Target, the Thoeris protein ThsB (a TIR-like domain-containing protein from Pseudomonadota, possibly a single domain of it): MSLHQVHVFISHSWTYSGHYKTISSWIFDNNWRFGQAVVDFRNYSVPETNPILDAPNDKMLKEAIHRQIARSHVIVIPTGMYTHYSKWIGKEIDGSVQFGKPILAVNLRGAQRTASVVGRAASDFVAWNSSSVVTGIWNLYNQ

Starting nanobody: DVQLQASGGGSVQAGGSLRLSCVASQNISDFDVMGWYRQVPGSQRERVALIIISGSTNAGSVEGRFTISRDNAKNSIYLQMNNLKPEDSAVYYCRAIGDSDYWGQGTQVTVSS

Predicted starting complex, target first:
């Protein structure tokens, strides 16, 4: 058996806090094992209680997002019905590219569109379910 | 249950072209994302190209040599592969993402030098 600590950043740029809580519970509230590997996923997302919510503090938002991305191994972005780039998701994508971090796009069921920037930046896409998301993270970590 | 049937593989000399087809058992507008992956024995599957079905945006192409497209009327997506190289030899799999991940059985592409 081998032990792996995997640092996961989950996007806060989507409108629904329930989506963050669901993905977070799938990844962090369970014990995951892949063959001989025992995996300890650690949450490196920007905490909901800490982020600056207002655009006028763009520098502080960027620094907080980039700090966590730099410490992460895999970046998880739930895609959805949104066709427009938010201030959050743009900084998350820019940080991921800058620090060479793979992006896993998690497809939100019922989506009408996925922003083209997320689609082009993503290293892989997975369906909205626990096994697909966690396996997708593990696969990208090992690439 | 969703079925994806990939076809169009075969043998071709380097520099040649092939067009892969993937026919879904249902309207592809019911999916959010479709795409092509390839696998060489002993390696993990590698993303080749993705298309976002709910929009008009294509994602990913191999250095501009491969183009993904769709035909909603035929419940199909395609991969046009130009200027093929021996390193493009692999089994090519169609994938659809909706309520779950769905995979086709694949089609073999072999490029000889």
């Amino acid at each position: 058996m081998s032990l792996h600590q995997v640092h996961v950043f989950i996007s806060h740029s989507w409108t629904y806090s329930g989506h963050y809580k669901t993905i977070s519970s799938w990844i962090f509230d369970n014990n995951w094992r892949f063959g001989q590997a025992v995996v300890d996923f650690r949450n490196y997302s920007v905490p909901e209680t800490n982020p600056i919510l207002d655009a006028p503090n763009d520098k502080m938002l960027k620094e907080a997002i980039h700090r966590q991305i730099a410490r992460s191994h895999v970046i998880v972005i739930p895609t959805g019905m949104y066709t427009h780039y938010s201030k959050w998701i743009g900084k998350e994508i820019d940080g991921s590219v800058q620090f060479g971090k793979p992006i896993l796009a998690v497809n939100l069921r019922g989506a009408q569109r996925t922003a083209s920037v997320v689609g082009r930046a993503a290293s892989d896409f997975v369906a909205w379910n626990s096994s697909s998301v966690v396996t997708g993270i593990w696969n990208l970590y090992n690439q | 249950d969703v079925q994806l049937q990939a076809s169009g593989g075969g043998s071709v000399q380097a520099g040649g072209s092939l067009r892969l087809s993937c026919v879904a058992s249902q309207n592809i507008s019911d999916f959010d994302v479709m795409g092509w992956y390839r696998q060489v024995p002993g390696s993990q599957r590698e993303r080749v190209a993705l298309i976002i079905i709910s929009g008009s945006t294509n994602a990913g192409s191999v250095e501009g040599r491969f183009t993904i497209s769709r035909d909603n009327a035929k419940n199909s997506i395609y991969l046009q592969m130009n200027n093929l190289k021996p390193e493009d030899s692999a089994v090519y799999y169609c994938r659809a993402i909706g309520d779950s991940d769905y995979w086709g059985q694949g089609t073999q592409v072999t490029v000889s030098s």

The site ran from target N107 to about S132, taking in a loop with R109, a helical stretch around S116, and the strand D124 to V126. Residues were numbered sequentially along each chain, not by an antibody scheme. All structures and binding outcomes here were predicted computationally, and none was measured. Each step was compared with the template, the best design up to that point.

The first step combined V33L in CDR1 with I52S in CDR2. V33 had rested against target F125, and I52 had grazed target T114 and G119. The pair was computed to be unfavorable. No reliable pose emerged, and the effects of the two replacements could not be separated.

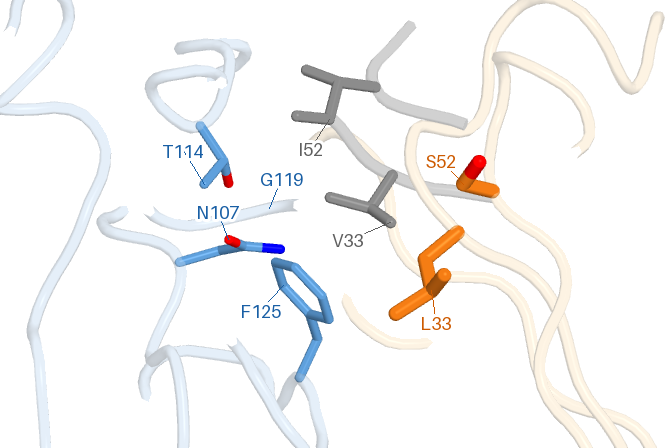
V33L and I52S near target T114, G119 and F125, with old side chains gray, new ones orange and target residues blue. Only one of the repeated predictions is pictured each time, with dashes for its possible hydrogen bonds; the text goes by what most predictions agree on, which may be fewer bonds.

G98K in CDR3 replaced a glycine that had only brushed target N107, R109 and A127. The variant came out ahead in the prediction and became the template. K98 lay against target R109, probably using its long aliphatic stem to cover surface that glycine could not. Elsewhere, binder R47 gained a hydrogen bond to the backbone of target S123, and binder I52 met target F125.

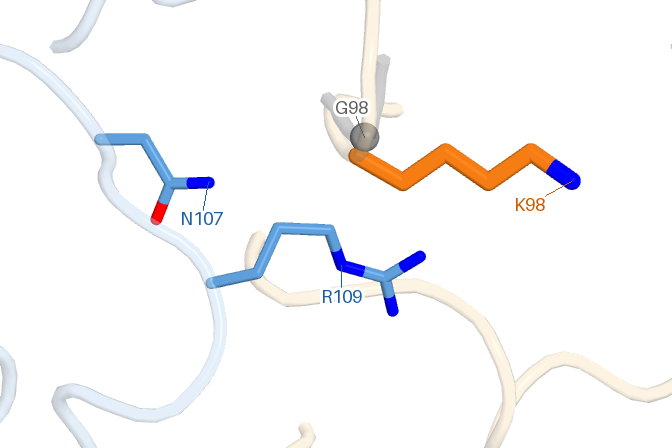
G98K with target N107 and R109.

D32L altered a CDR1 aspartate that had packed against and hydrogen-bonded to target N107 and formed a salt bridge with target R109. By the model, this design was far less likely to bind, and it could not be placed with confidence. Leucine is similar in size but can make neither polar interaction, which likely explained the loss.

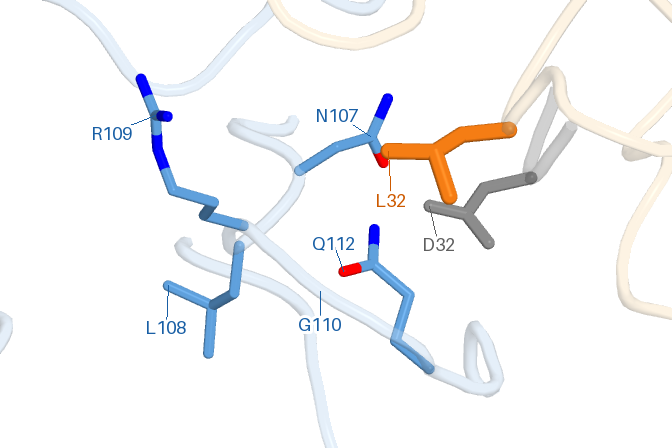
D32L with target N107, R109 and Q112.

D101E lengthened a CDR3 side chain that had hydrogen-bonded to target S132. The result was a better predicted binder, and it was carried forward. E101 gave up S132, packed against target V126 and A127, and hydrogen-bonded to the A127 backbone. The extra methylene apparently let the same charge reach a more suitable position.

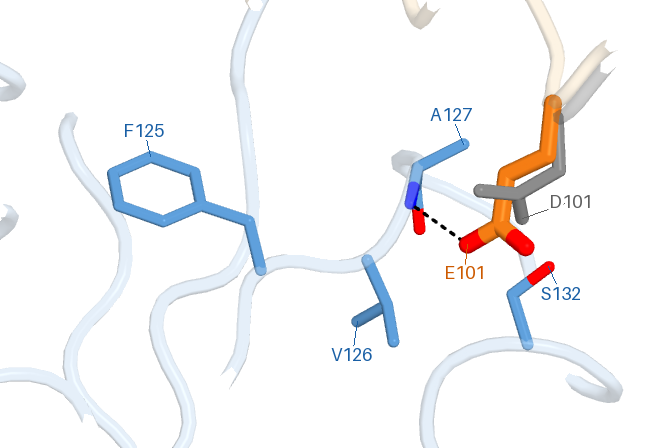
D101E with target V126, A127 and S132.

The next step paired D32E with I52Y. D32 still engaged target N107 and R109, while I52 now sat against target A115 and S116. This variant fell far behind in the prediction, with no dependable pose. Glutamate may have overreached its partners, or tyrosine may have crowded the helix, but neither replacement was isolated.

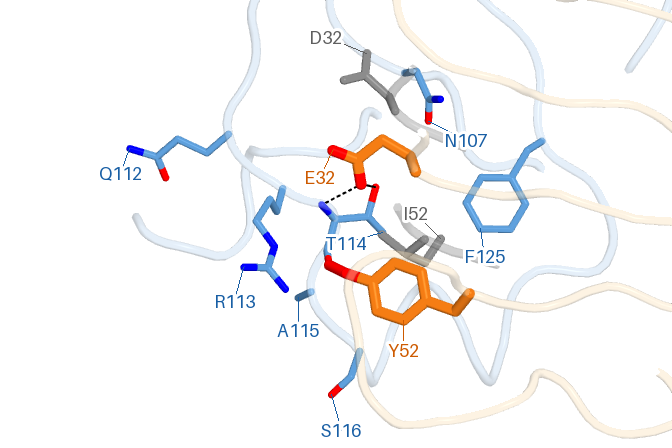
D32E and I52Y with target N107, A115, S116 and F125.

S54Q enlarged a CDR2 serine that lay against target Q112. Predicted binding was essentially unchanged, and the template kept its serine. Q54 touched the same residue, so the added length seemed to find nothing new.

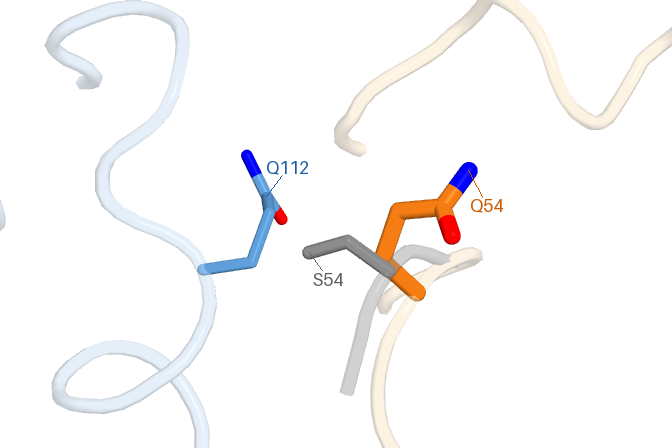
S54Q with target Q112.

I52S was then made alone, at the isoleucine packed against target A115 and S116. It was computed to be strongly unfavorable, and the model did not settle on a pose. A small polar serine presumably left a gap where a hydrophobic side chain had covered the helix.

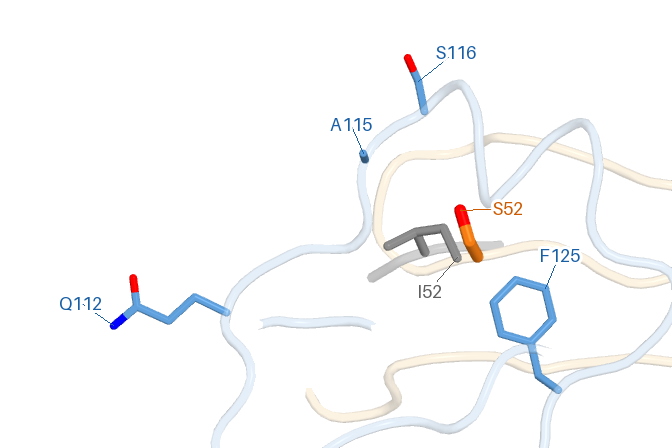
I52S with target A115, S116 and F125.

R95T changed a CDR3 arginine that had formed a salt bridge with target D124 and a hydrogen bond to the backbone of target F125. The design was a much poorer predicted binder, without a trustworthy pose. Threonine is neutral and probably too short to reach either partner.

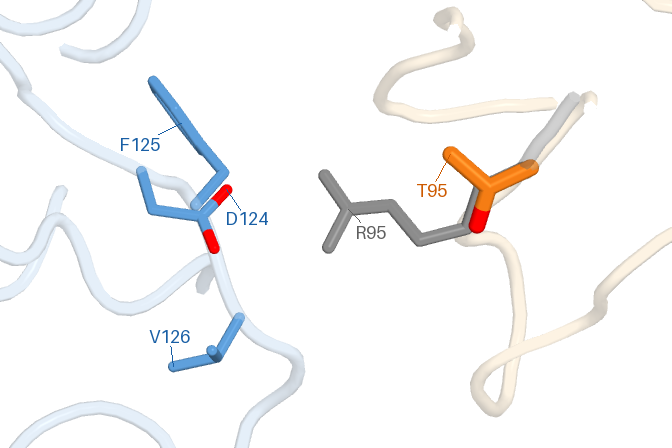
R95T laid onto the template's pose, with target D124, F125 and V126.

I53N replaced a CDR2 residue that had no persistent contact with the target. The model rated the variant more likely to bind, making it the new template. N53 had no persistent contact either, but binder N58 gained hydrogen bonds to the backbone of target R120 and A122. The benefit may have been indirect, through a shift in CDR2, although the contacts did not show how.

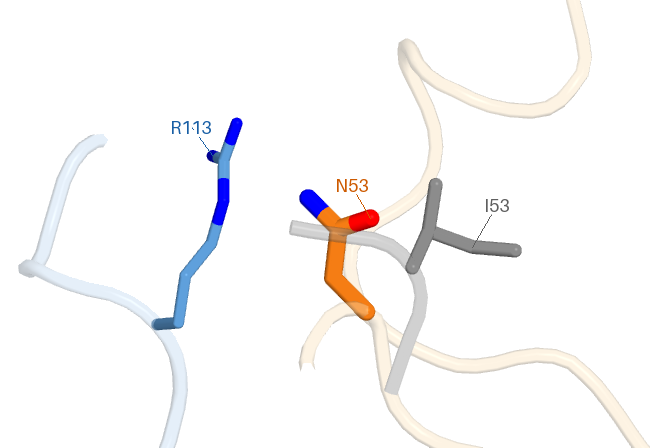
I53N with target R113.

I52F put an aromatic ring in place of the isoleucine, which in this template packed against target T114, G119 and F125. It came out behind in the prediction. F52 kept G119 and F125 but lost T114. Taken with the serine result, this suggested that the position needed a suitable shape as well as hydrophobic bulk.

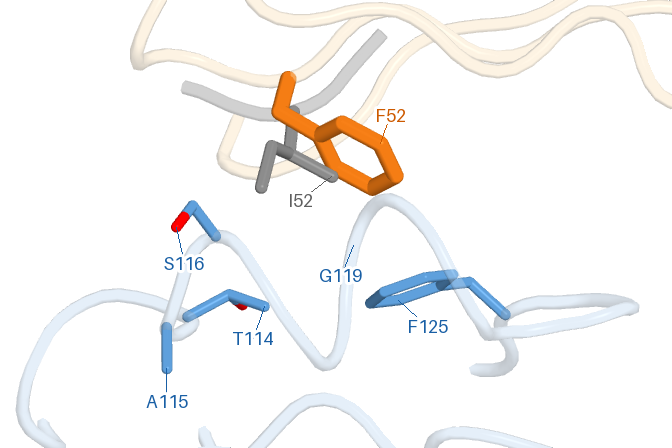
I52F with target T114, G119 and F125.

I97H altered a CDR3 residue nestled against target N107, F125, V126 and A127. Binding became far less likely by the model, and the variant's position was uncertain. A flat, polar imidazole was probably a poor substitute for a branched hydrocarbon on this largely nonpolar patch.

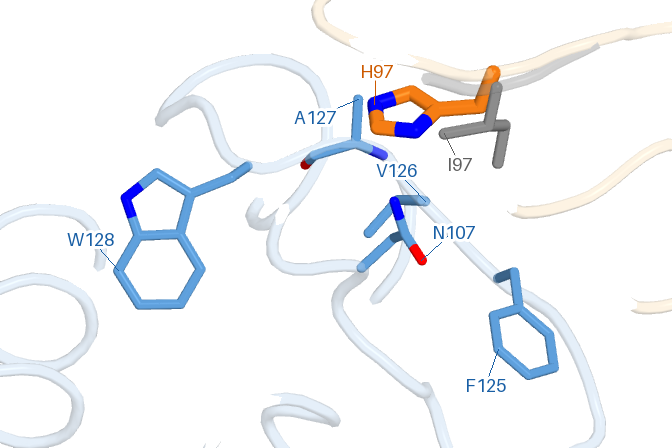
I97H laid onto the template's pose, with target N107, F125, V126 and A127.

S56I in CDR2 and S100D in CDR3 were introduced together. S56 had packed against target S116, and S100 had skimmed target A127. The combination was computed to be favorable, and both replacements entered the template. I56 reached target R120 as well as S116, while D100 lightly touched target A127 and N129. Binder N53 also met target Q112, and binder R47 gained a hydrogen bond to the backbone of target A122. Broader coverage of the helix was a plausible cause, but neither replacement could be credited alone.

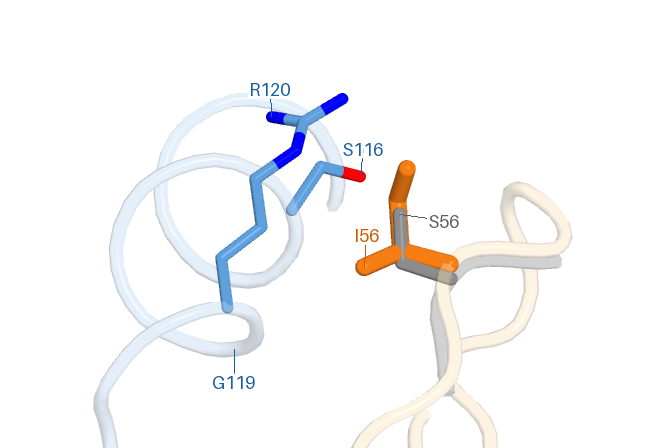
S56I with target S116, G119 and R120.

D32K was paired with I56L. In this template, D32 hydrogen-bonded to target N107, Q112 and the G110 backbone while keeping its salt bridge to target R109, and I56 covered target S116 and R120. The pair gave a much poorer predicted binder that lacked a credible pose. A positive charge beside R109 was the likelier cause, given that D32L alone had also been damaging, but a contribution from I56L could not be excluded.

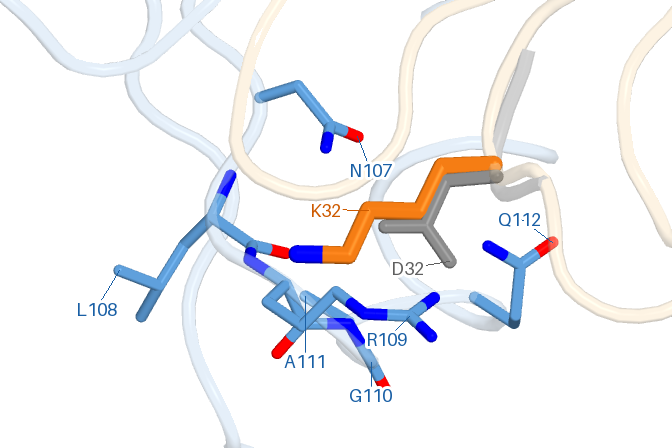
D32K laid onto the template's pose, with target N107, R109, G110 and Q112.

N53S shortened the CDR2 asparagine that now rested on target Q112. The variant came out about level in the prediction, and asparagine was retained. S53 only grazed Q112, and binder R47 gained a hydrogen bond to the backbone of target S123. Close packing at position 53 therefore appeared to matter little.

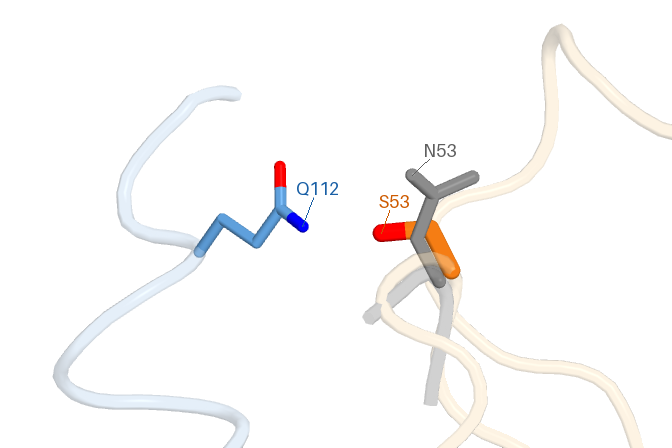
N53S with target Q112.

R95N placed an amide where arginine had paired with target D124 and bonded to the backbone of target F125. It was computed to be highly unfavorable and yielded no reliable pose. Asparagine, like threonine, can donate hydrogen bonds, so the two results pointed to a need for arginine's charge, its reach, or both.

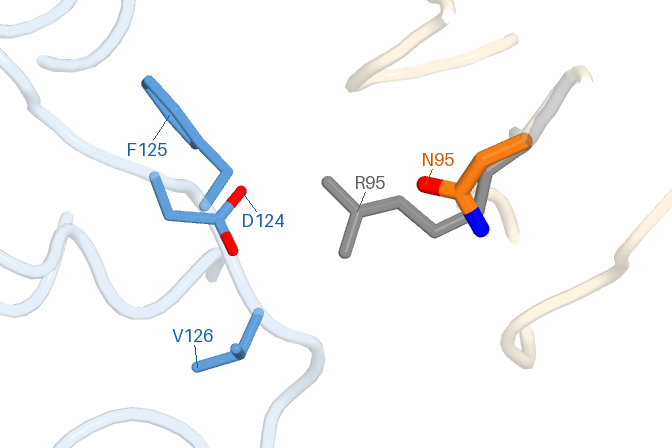
R95N laid onto the template's pose, with target D124, F125 and V126.

The best design overall carried I53N, S56I, G98K, S100D and D101E. It was a far better predicted binder than the starting nanobody, and its interface was modelled with confidence.

Final nanobody: DVQLQASGGGSVQAGGSLRLSCVASQNISDFDVMGWYRQVPGSQRERVALIINSGITNAGSVEGRFTISRDNAKNSIYLQMNNLKPEDSAVYYCRAIKDDEYWGQGTQVTVSS

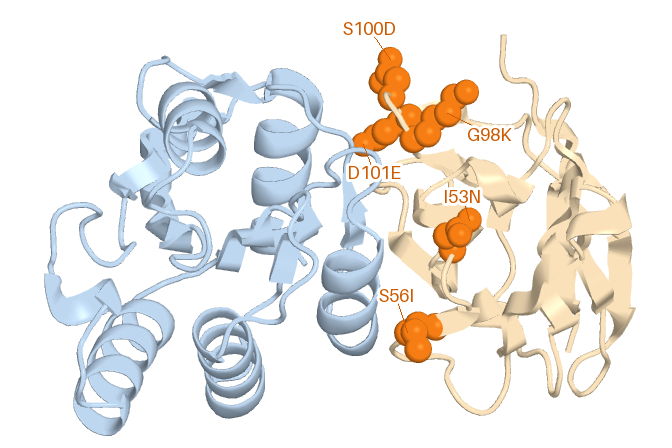
The whole final complex, with the target pale blue, the binder pale orange and side chains that differ from the start as orange spheres.

The predictions favored a binder with two charged anchors: aspartate at position 32 facing target R109 and N107, and arginine at 95 facing target D124 and the F125 backbone. They also favored branched hydrophobic side chains around target F125, with isoleucine at 97 on the strand and at 52 against the neighboring helix. Binder V33 and L50 also packed on F125, and binder Y37, R47 and N58 supplied hydrogen bonds, although none of these was varied alone.

Predicted gains came from around this core: lysine at 98 along target R109, glutamate at 101 reaching the target A127 backbone, asparagine at 53 (where serine did about as well), and isoleucine at 56 together with aspartate at 100. Position 54 accepted serine or glutamine. The choices to avoid, by the model, were short neutral residues at 95, histidine at 97, serine or an aromatic ring at 52, and leucine at 32, where glutamate and lysine also fared poorly but were tested only alongside other replacements.